# Mutations in a minibinder for methylmalonyl-CoA epimerase

The target was methylmalonyl-CoA epimerase from Chlorobiales.

Target sequence: MFKRIDHVAIAVKSLDESLATFRQLIDAGVAKVTLEDVPAQKVKVAFLHIGDTKIEFLEPTAADSVVSKFLEKRGEGLHHIALETDEIYSEVSTVKSRGFEPLNEPRVGAEHRLVAFLHPKETNRVLVEIVGQDAGETKAH

Starting binder sequence: MTKEELAETLKRILNSEELAEKLKGPQPILAQLIFEAEEDDDITEETVISLLAQFGVTAEEFYRYVN

Predicted complex (target, then binder):
Amino acid sequence: MFKRIDHVAIAVKSLDESLATFRQLIDAGVAKVTLEDVPAQKVKVAFLHIGDTKIEFLEPTAADSVVSKFLEKRGEGLHHIALETDEIYSEVSTVKSRGFEPLNEPRVGAEHRLVAFLHPKETNRVLVEIVGQDAGETKAH
Amino acid sequence: MTKEELAETLKRILNSEELAEKLKGPQPILAQLIFEAEEDDDITEETVISLLAQFGVTAEEFYRYVN
Repeated sequence: MFKRIDHVAIAVKSLDESLATFRQLIDAGVAKVTLEDVPAQKVKVAFLHIGDTKIEFLEPTAADSVVSKFLEKRGEGLHHIALETDEIYSEVSTVKSRGFEPLNEPRVGAEHRLVAFLHPKETNRVLVEIVGQDAGETKAH
Repeated sequence: MTKEELAETLKRILNSEELAEKLKGPQPILAQLIFEAEEDDDITEETVISLLAQFGVTAEEFYRYVN
């Protein structure tokens, strides 16, 4: 069962401008910002933390970034939504039986959590990420 | 290669245990690229190979996942 939205990711042209905009919207004293540079993928990432969830911003650092290709074709906006579950293997099996298409088997992704993606064709052309349990904690099934 | 074949190749690469270290596991930007390849004639085989090279995936490695 999905517990919450883990994060919402937005592709943007400028982290600085987008953060400035969202800080006007959200009380800066409540929201915490963390930054991450991913040079190999030519992306800078900012997280705007709100309670137990976060808004992720993706800025390409070069014209040949995959994120630059996204911006070129779709403009700024929603890149993906991540939904958190404690039991990713059963959740992926369940959504598959309901007619959704997993793009990958659960595998270690960001923050050492297992992740799987659903094809956007069944979710209004929005990429859905399923975020599961910590990969370092194996539990009996 | 067709758009369908290109998208299937990308899906195999996303699932590859051999390439997992180079890709740093499943990435939302690569998952999104699968959808873009299906939808957009401008996302060609050459474009995909060039993008994957940024992760250290060689053209030879890419072609190993083509049927």

Every structure described here, and every gain, loss or lack of change in binding, was computed rather than measured.

## K11→V

In the presence of K11→V, predicted binding appeared unaffected. In the binder's first helix, K11 had formed a salt bridge with target E101 and rested against target L103. Valine gave up the bridge and only grazed L103, which suggested that this charge pair contributed little. The starting design remained the running best.

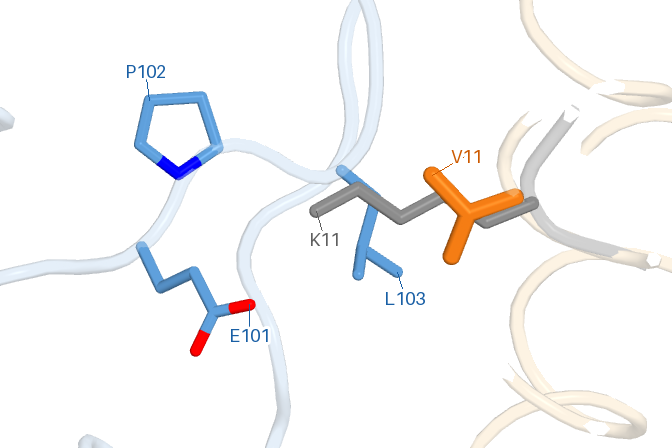
K11→V beside target E101 and L103, with the old side chain gray, the new one orange and target residues blue. Throughout, dashed lines are the polar contacts of just the one model drawn; some don't hold up in repeat predictions, and the text doesn't count them.

## L23→K + E39→Y

The L23→K + E39→Y candidate was predicted to lose much of its affinity. Binder L23 had only brushed target Q41, while E39 had paired with target R125, a salt bridge that tyrosine cannot form. The candidate could not be placed reliably on the target, leaving each mutation's role uncertain, and it was dropped.

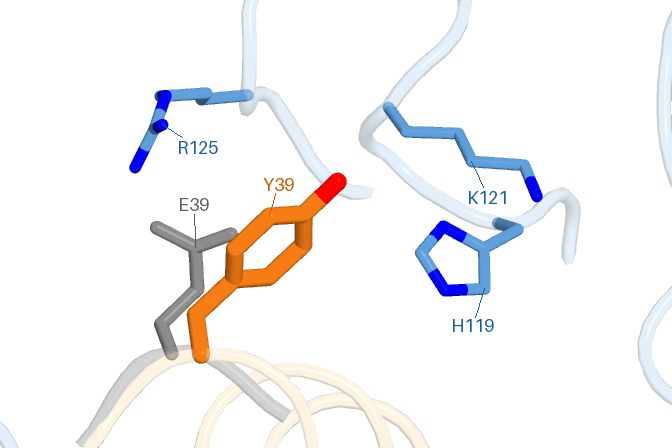
E39→Y with target H119, K121 and R125.

## A31→P + F35→S + E36→D

Against the running best, A31→P + F35→S + E36→D was modelled as binding far more weakly. These positions in the binder's third helix had all faced the target: A31 met F117 and L127, F35 met H119, P120 and R125, and E36 paired with R74. No dependable complex emerged. Proline may have distorted the helix, and serine removed a broad packing surface, but the effects could not be separated. None of the mutations was kept.

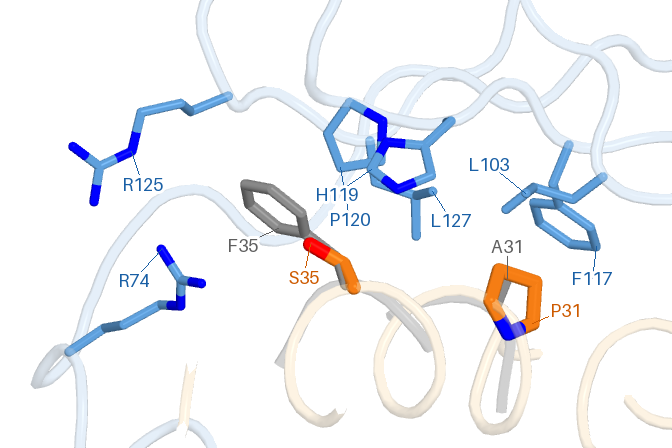
F35→S and A31→P with target F117, H119, P120, R125 and L127.

## S16→Y + F35→W

With S16→Y + F35→W engineered in, the binder became a much looser predicted partner and was set aside. Tyrosine in the binder's loop lost serine's faint touch on target R107. Tryptophan kept the phenylalanine's neighbors and also reached target R74. Although some contacts formed elsewhere, binder L14 lost its packing against target L103, as did binder Q32 against target L127. The larger ring may have displaced the binder, but it was never tested alone.

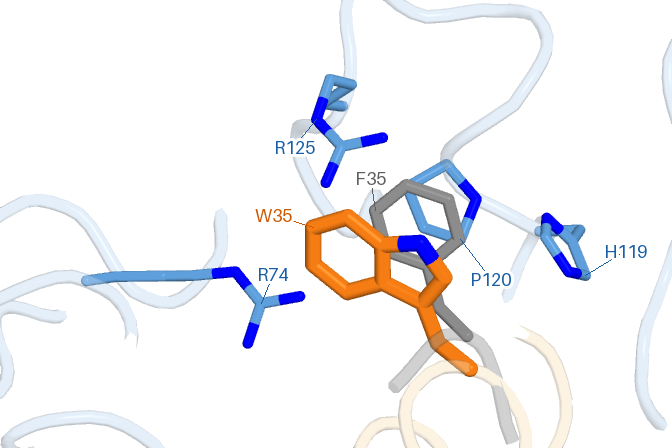
F35→W with target R74, H119, P120 and R125.

## L51→F

L51→F likely made the binder tighter, according to the prediction. In the binder's fourth helix, phenylalanine lay against target V66 just as leucine had. Around it, binder L33 gained contact with V66 and binder T47 with target K69, while a few contacts lapsed, including that of binder I29 with V66. The ring plausibly improved the overall fit against this target helix. This candidate became the running best.

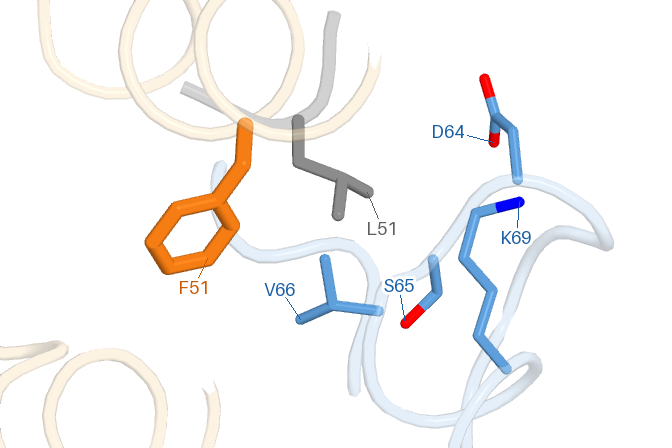
L51→F with target D64, S65, V66 and K69.

## I29→L + Q32→M

For I29→L + Q32→M, computed affinity rose. In the running best, binder I29 had touched only target V67, whereas leucine reached Q41 and V66 as well. Methionine kept glutamine's target neighbors, F70, H79 and L127, and probably suited this largely nonpolar patch better than an amide did. Binder E39 and D40 also gained salt bridges to target R74. Both third-helix mutations were carried forward, their separate contributions unknown.

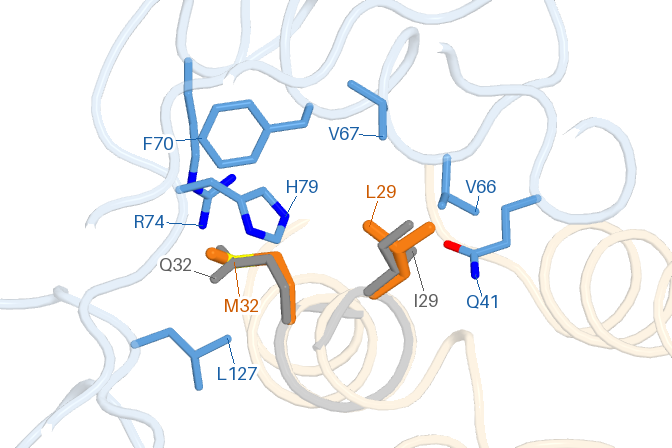
I29→L and Q32→M with target Q41, V66, V67, F70, H79 and L127.

## F35→M

With F35→M present, modelled binding appeared diminished. Methionine still met target H119 and P120 but no longer reached R125, and binder E36 and D40 lost their salt bridges to target R74. A flexible nonpolar chain seemed unable to replace the flat face of the ring, so F35 stayed.

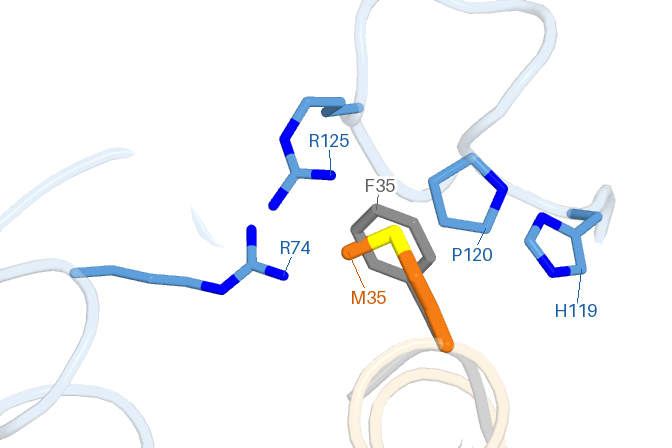
F35→M with target R74, H119, P120 and R125.

## E38→D + F51→Y

The E38→D + F51→Y candidate was expected to lose affinity. The shorter aspartate preserved a hydrogen bond to target H119 but lost glutamate's packing against it. Tyrosine still lay on target V66, yet binder L29 lost contact with target Q41 and V66. New salt bridges from binder D40 to target K69 and K73 apparently did not compensate. Either mutation could have been responsible, and neither was retained.

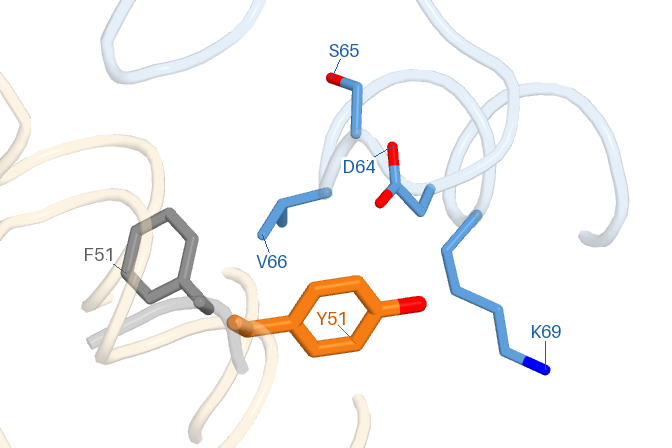
F51→Y with target D64, S65, V66 and K69.

## Q27→D + E38→D

Compared with the running best, Q27→D + E38→D bound more weakly in the prediction. At the start of the binder's third helix, Q27 had hydrogen-bonded to the backbone of target V108 and leaned on F117. Aspartate merely skimmed target Q41 and F117. Binder D38 again kept its hydrogen bond to target H119 without the packing, so shortening either side chain may have been costly. The running best stood.

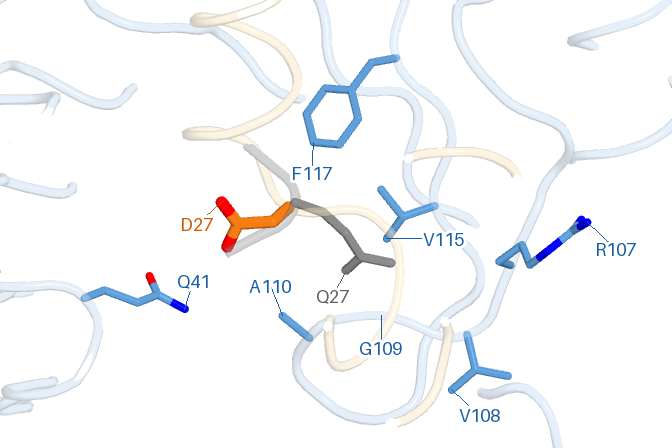
Q27→D with target Q41, V108 and F117.

## A31→D + E39→K

Once A31→D + E39→K was introduced, the target was predicted to find the binder a far looser partner. No trustworthy bound arrangement was found, but chemistry suggested two causes. Aspartate put a charge where alanine had fitted against nonpolar target F117 and L127, and lysine reversed a charge that had paired with target R74 and R125. Both mutations were discarded.

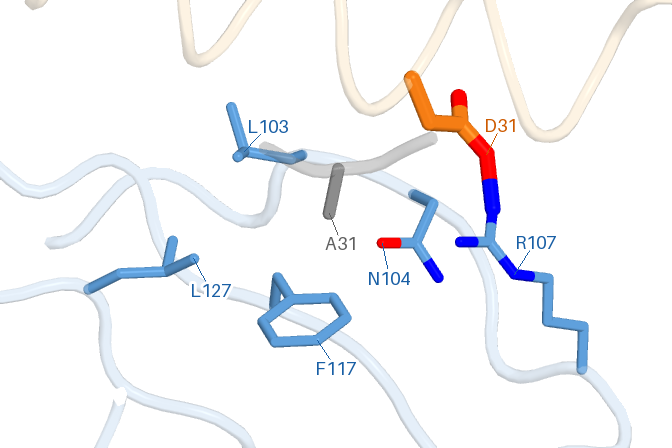
A31→D with target L103, F117 and L127.

## F55→H

F55→H likely left predicted binding neither tighter nor looser. In the binder's fourth helix, histidine preserved the packing against target A40 and Q41 and added a hydrogen bond to the A40 backbone. The cost of taking a polar ring out of water may have offset that bond. F55 was retained.

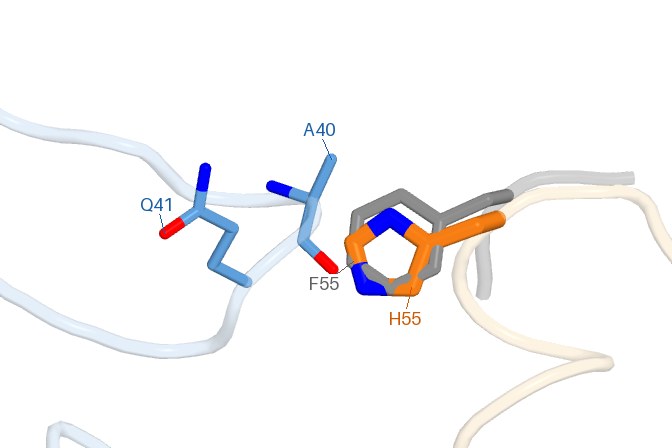
F55→H with target A40 and Q41.

## L33→F + T47→E + Q54→Y

For L33→F + T47→E + Q54→Y, computed affinity fell sharply. Binder F33 kept leucine's contact with target V66, while E47 largely lost threonine's contact with target K69. Binder Y54 still lay against target K42 and added hydrogen bonds to K42 and D64. Elsewhere, binder I34 left target L103, and binder E39 and D40 lost their bridges to target R74. The added bulk may have shifted the interface, and the candidate was rejected.

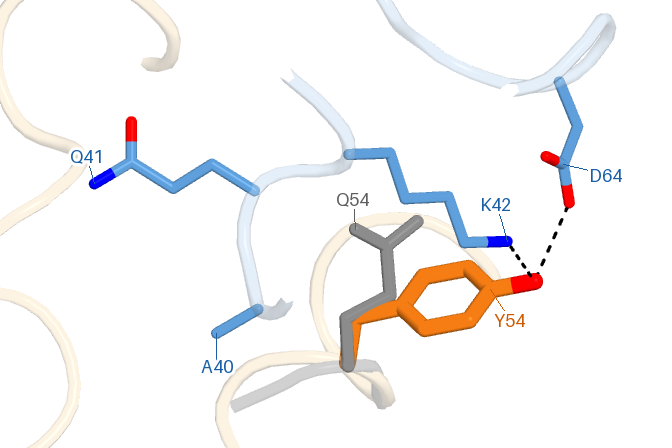
Q54→Y with target A40, Q41, K42 and D64.

## S16→P + K24→R

In the presence of S16→P + K24→R, predicted binding appeared greatly diminished. Both mutations lay in binder loops. Proline, like serine, scarcely met target R107, while R24 kept lysine's contacts with target V108 and G109 and added a backbone-to-backbone hydrogen bond with A110. These local contacts did not explain the loss. Proline may have altered the loop's shape, and binder G25 and L29 both lost contact with target Q41. The pair was not adopted.

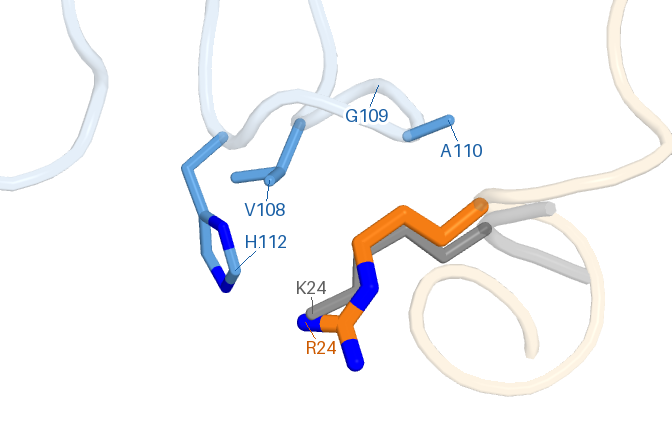
K24→R with target V108, G109, A110 and H112.

## L29→Y + A31→R + F35→H

The L29→Y + A31→R + F35→H candidate was predicted to suffer a large loss of affinity. It put more polar groups at three packing positions: binder 29 against target Q41, V66 and V67, binder 31 against target F117 and L127, and binder 35 against target H119, P120 and R125. Arginine seemed especially hard to fit into an alanine's space, but no reliable complex was available to confirm this. The running best was unchanged.

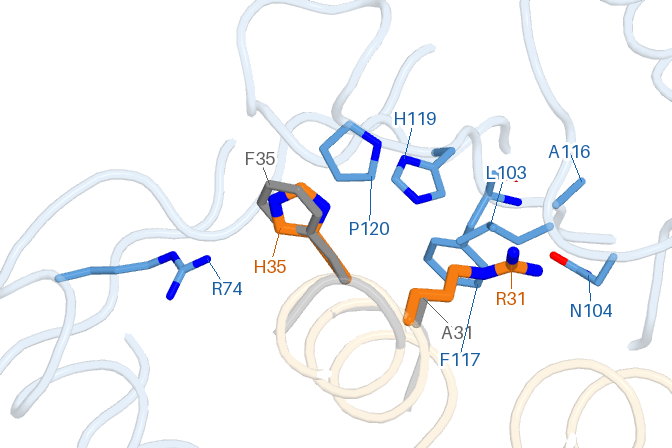
F35→H and A31→R, laid onto the earlier design's pose, with target L103, F117, H119 and P120.

## K24→R + E36→M + S50→N

Set against the running best, K24→R + E36→M + S50→N was modelled as binding more tightly. Arginine extended the loop's packing from target V108 and G109 to A110. Methionine traded a salt bridge with target R74 for packing against K69 and F70, plausibly enlarging the nonpolar patch beside binder M32. Position 50, in the binder's fourth helix, made no lasting target contact before or after. All three were carried forward, and none could be credited alone, especially as K24→R had also appeared in a much poorer candidate.

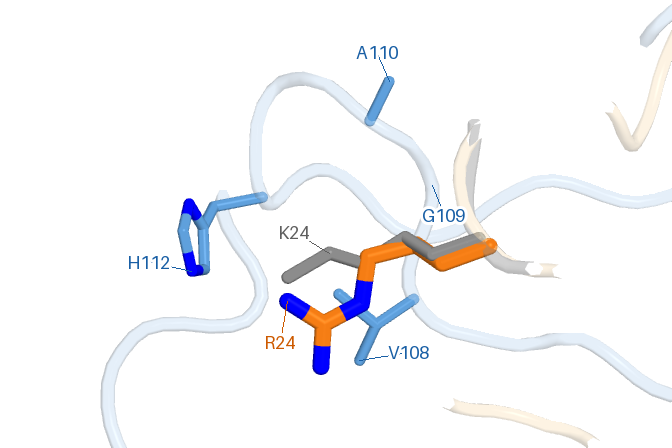
K24→R beside target V108, G109, A110 and H112.

## K11→E + I43→V + F55→P

Engineering in K11→E + I43→V + F55→P gave the target a far looser predicted partner. No convincing complex formed, so the causes remained conjectural. Glutamate could have repelled target E101, the former partner of binder K11. Valine shortened a loop residue that had rested on target K69, and proline replaced the ring against target A40 and Q41 while possibly disrupting the binder's fourth helix. The candidate was dropped.

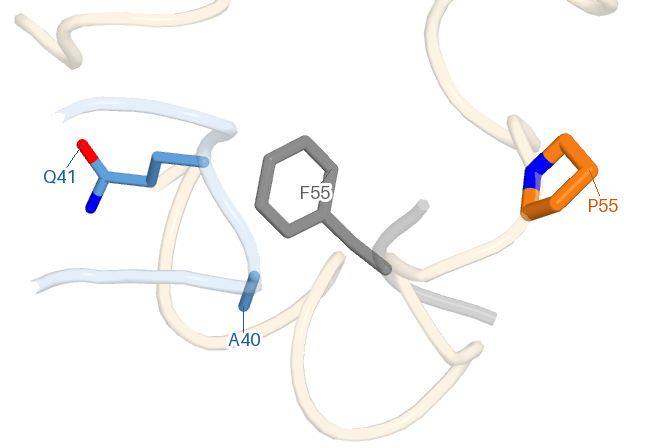
F55→P, laid onto the earlier design's pose, with target A40 and Q41.

## The final design and the target's preferences

The overall best design carried K24→R + I29→L + Q32→M + E36→M + S50→N + L51→F. It was predicted to bind far better than the starting design, and its interface was modelled with confidence.

Final binder sequence: MTKEELAETLKRILNSEELAEKLRGPQPLLAMLIFMAEEDDDITEETVINFLAQFGVTAEEFYRYVN

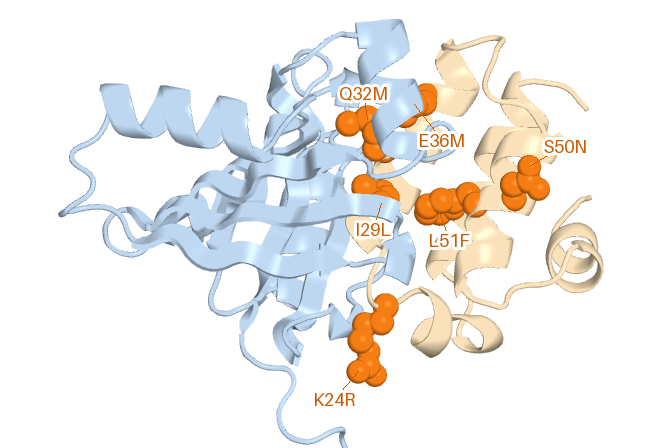
The whole final complex, with the target pale blue, the binder pale orange and side chains that differ from the start as orange spheres.

The predictions favored a largely nonpolar face on the binder's third helix. It placed leucine at 29 against target V66 and V67, a small alanine at 31 against F117 and L127, methionines at 32 and 36 around F70, and phenylalanine at 35 across H119, P120 and R125. In the fourth helix, phenylalanine at 51 covered target V66. The evidence was most direct for the two phenylalanines, whose positions were tested by single mutations.

Around this core, the favored binder kept Q27 against the target's V108 backbone, a long basic residue at 24 along target V108 to A110, E38 against target H119, and acidic E39 and D40 near target R74. Binder position 11 tolerated valine and position 55 tolerated histidine. The predictions disfavored candidates that introduced prolines, put a charge at 31, replaced F35, shortened E38 or removed the acid at 39, although most of these changes came in combinations. Extra hydrogen bonds or salt bridges did not reliably improve predicted binding, particularly when existing packing was lost.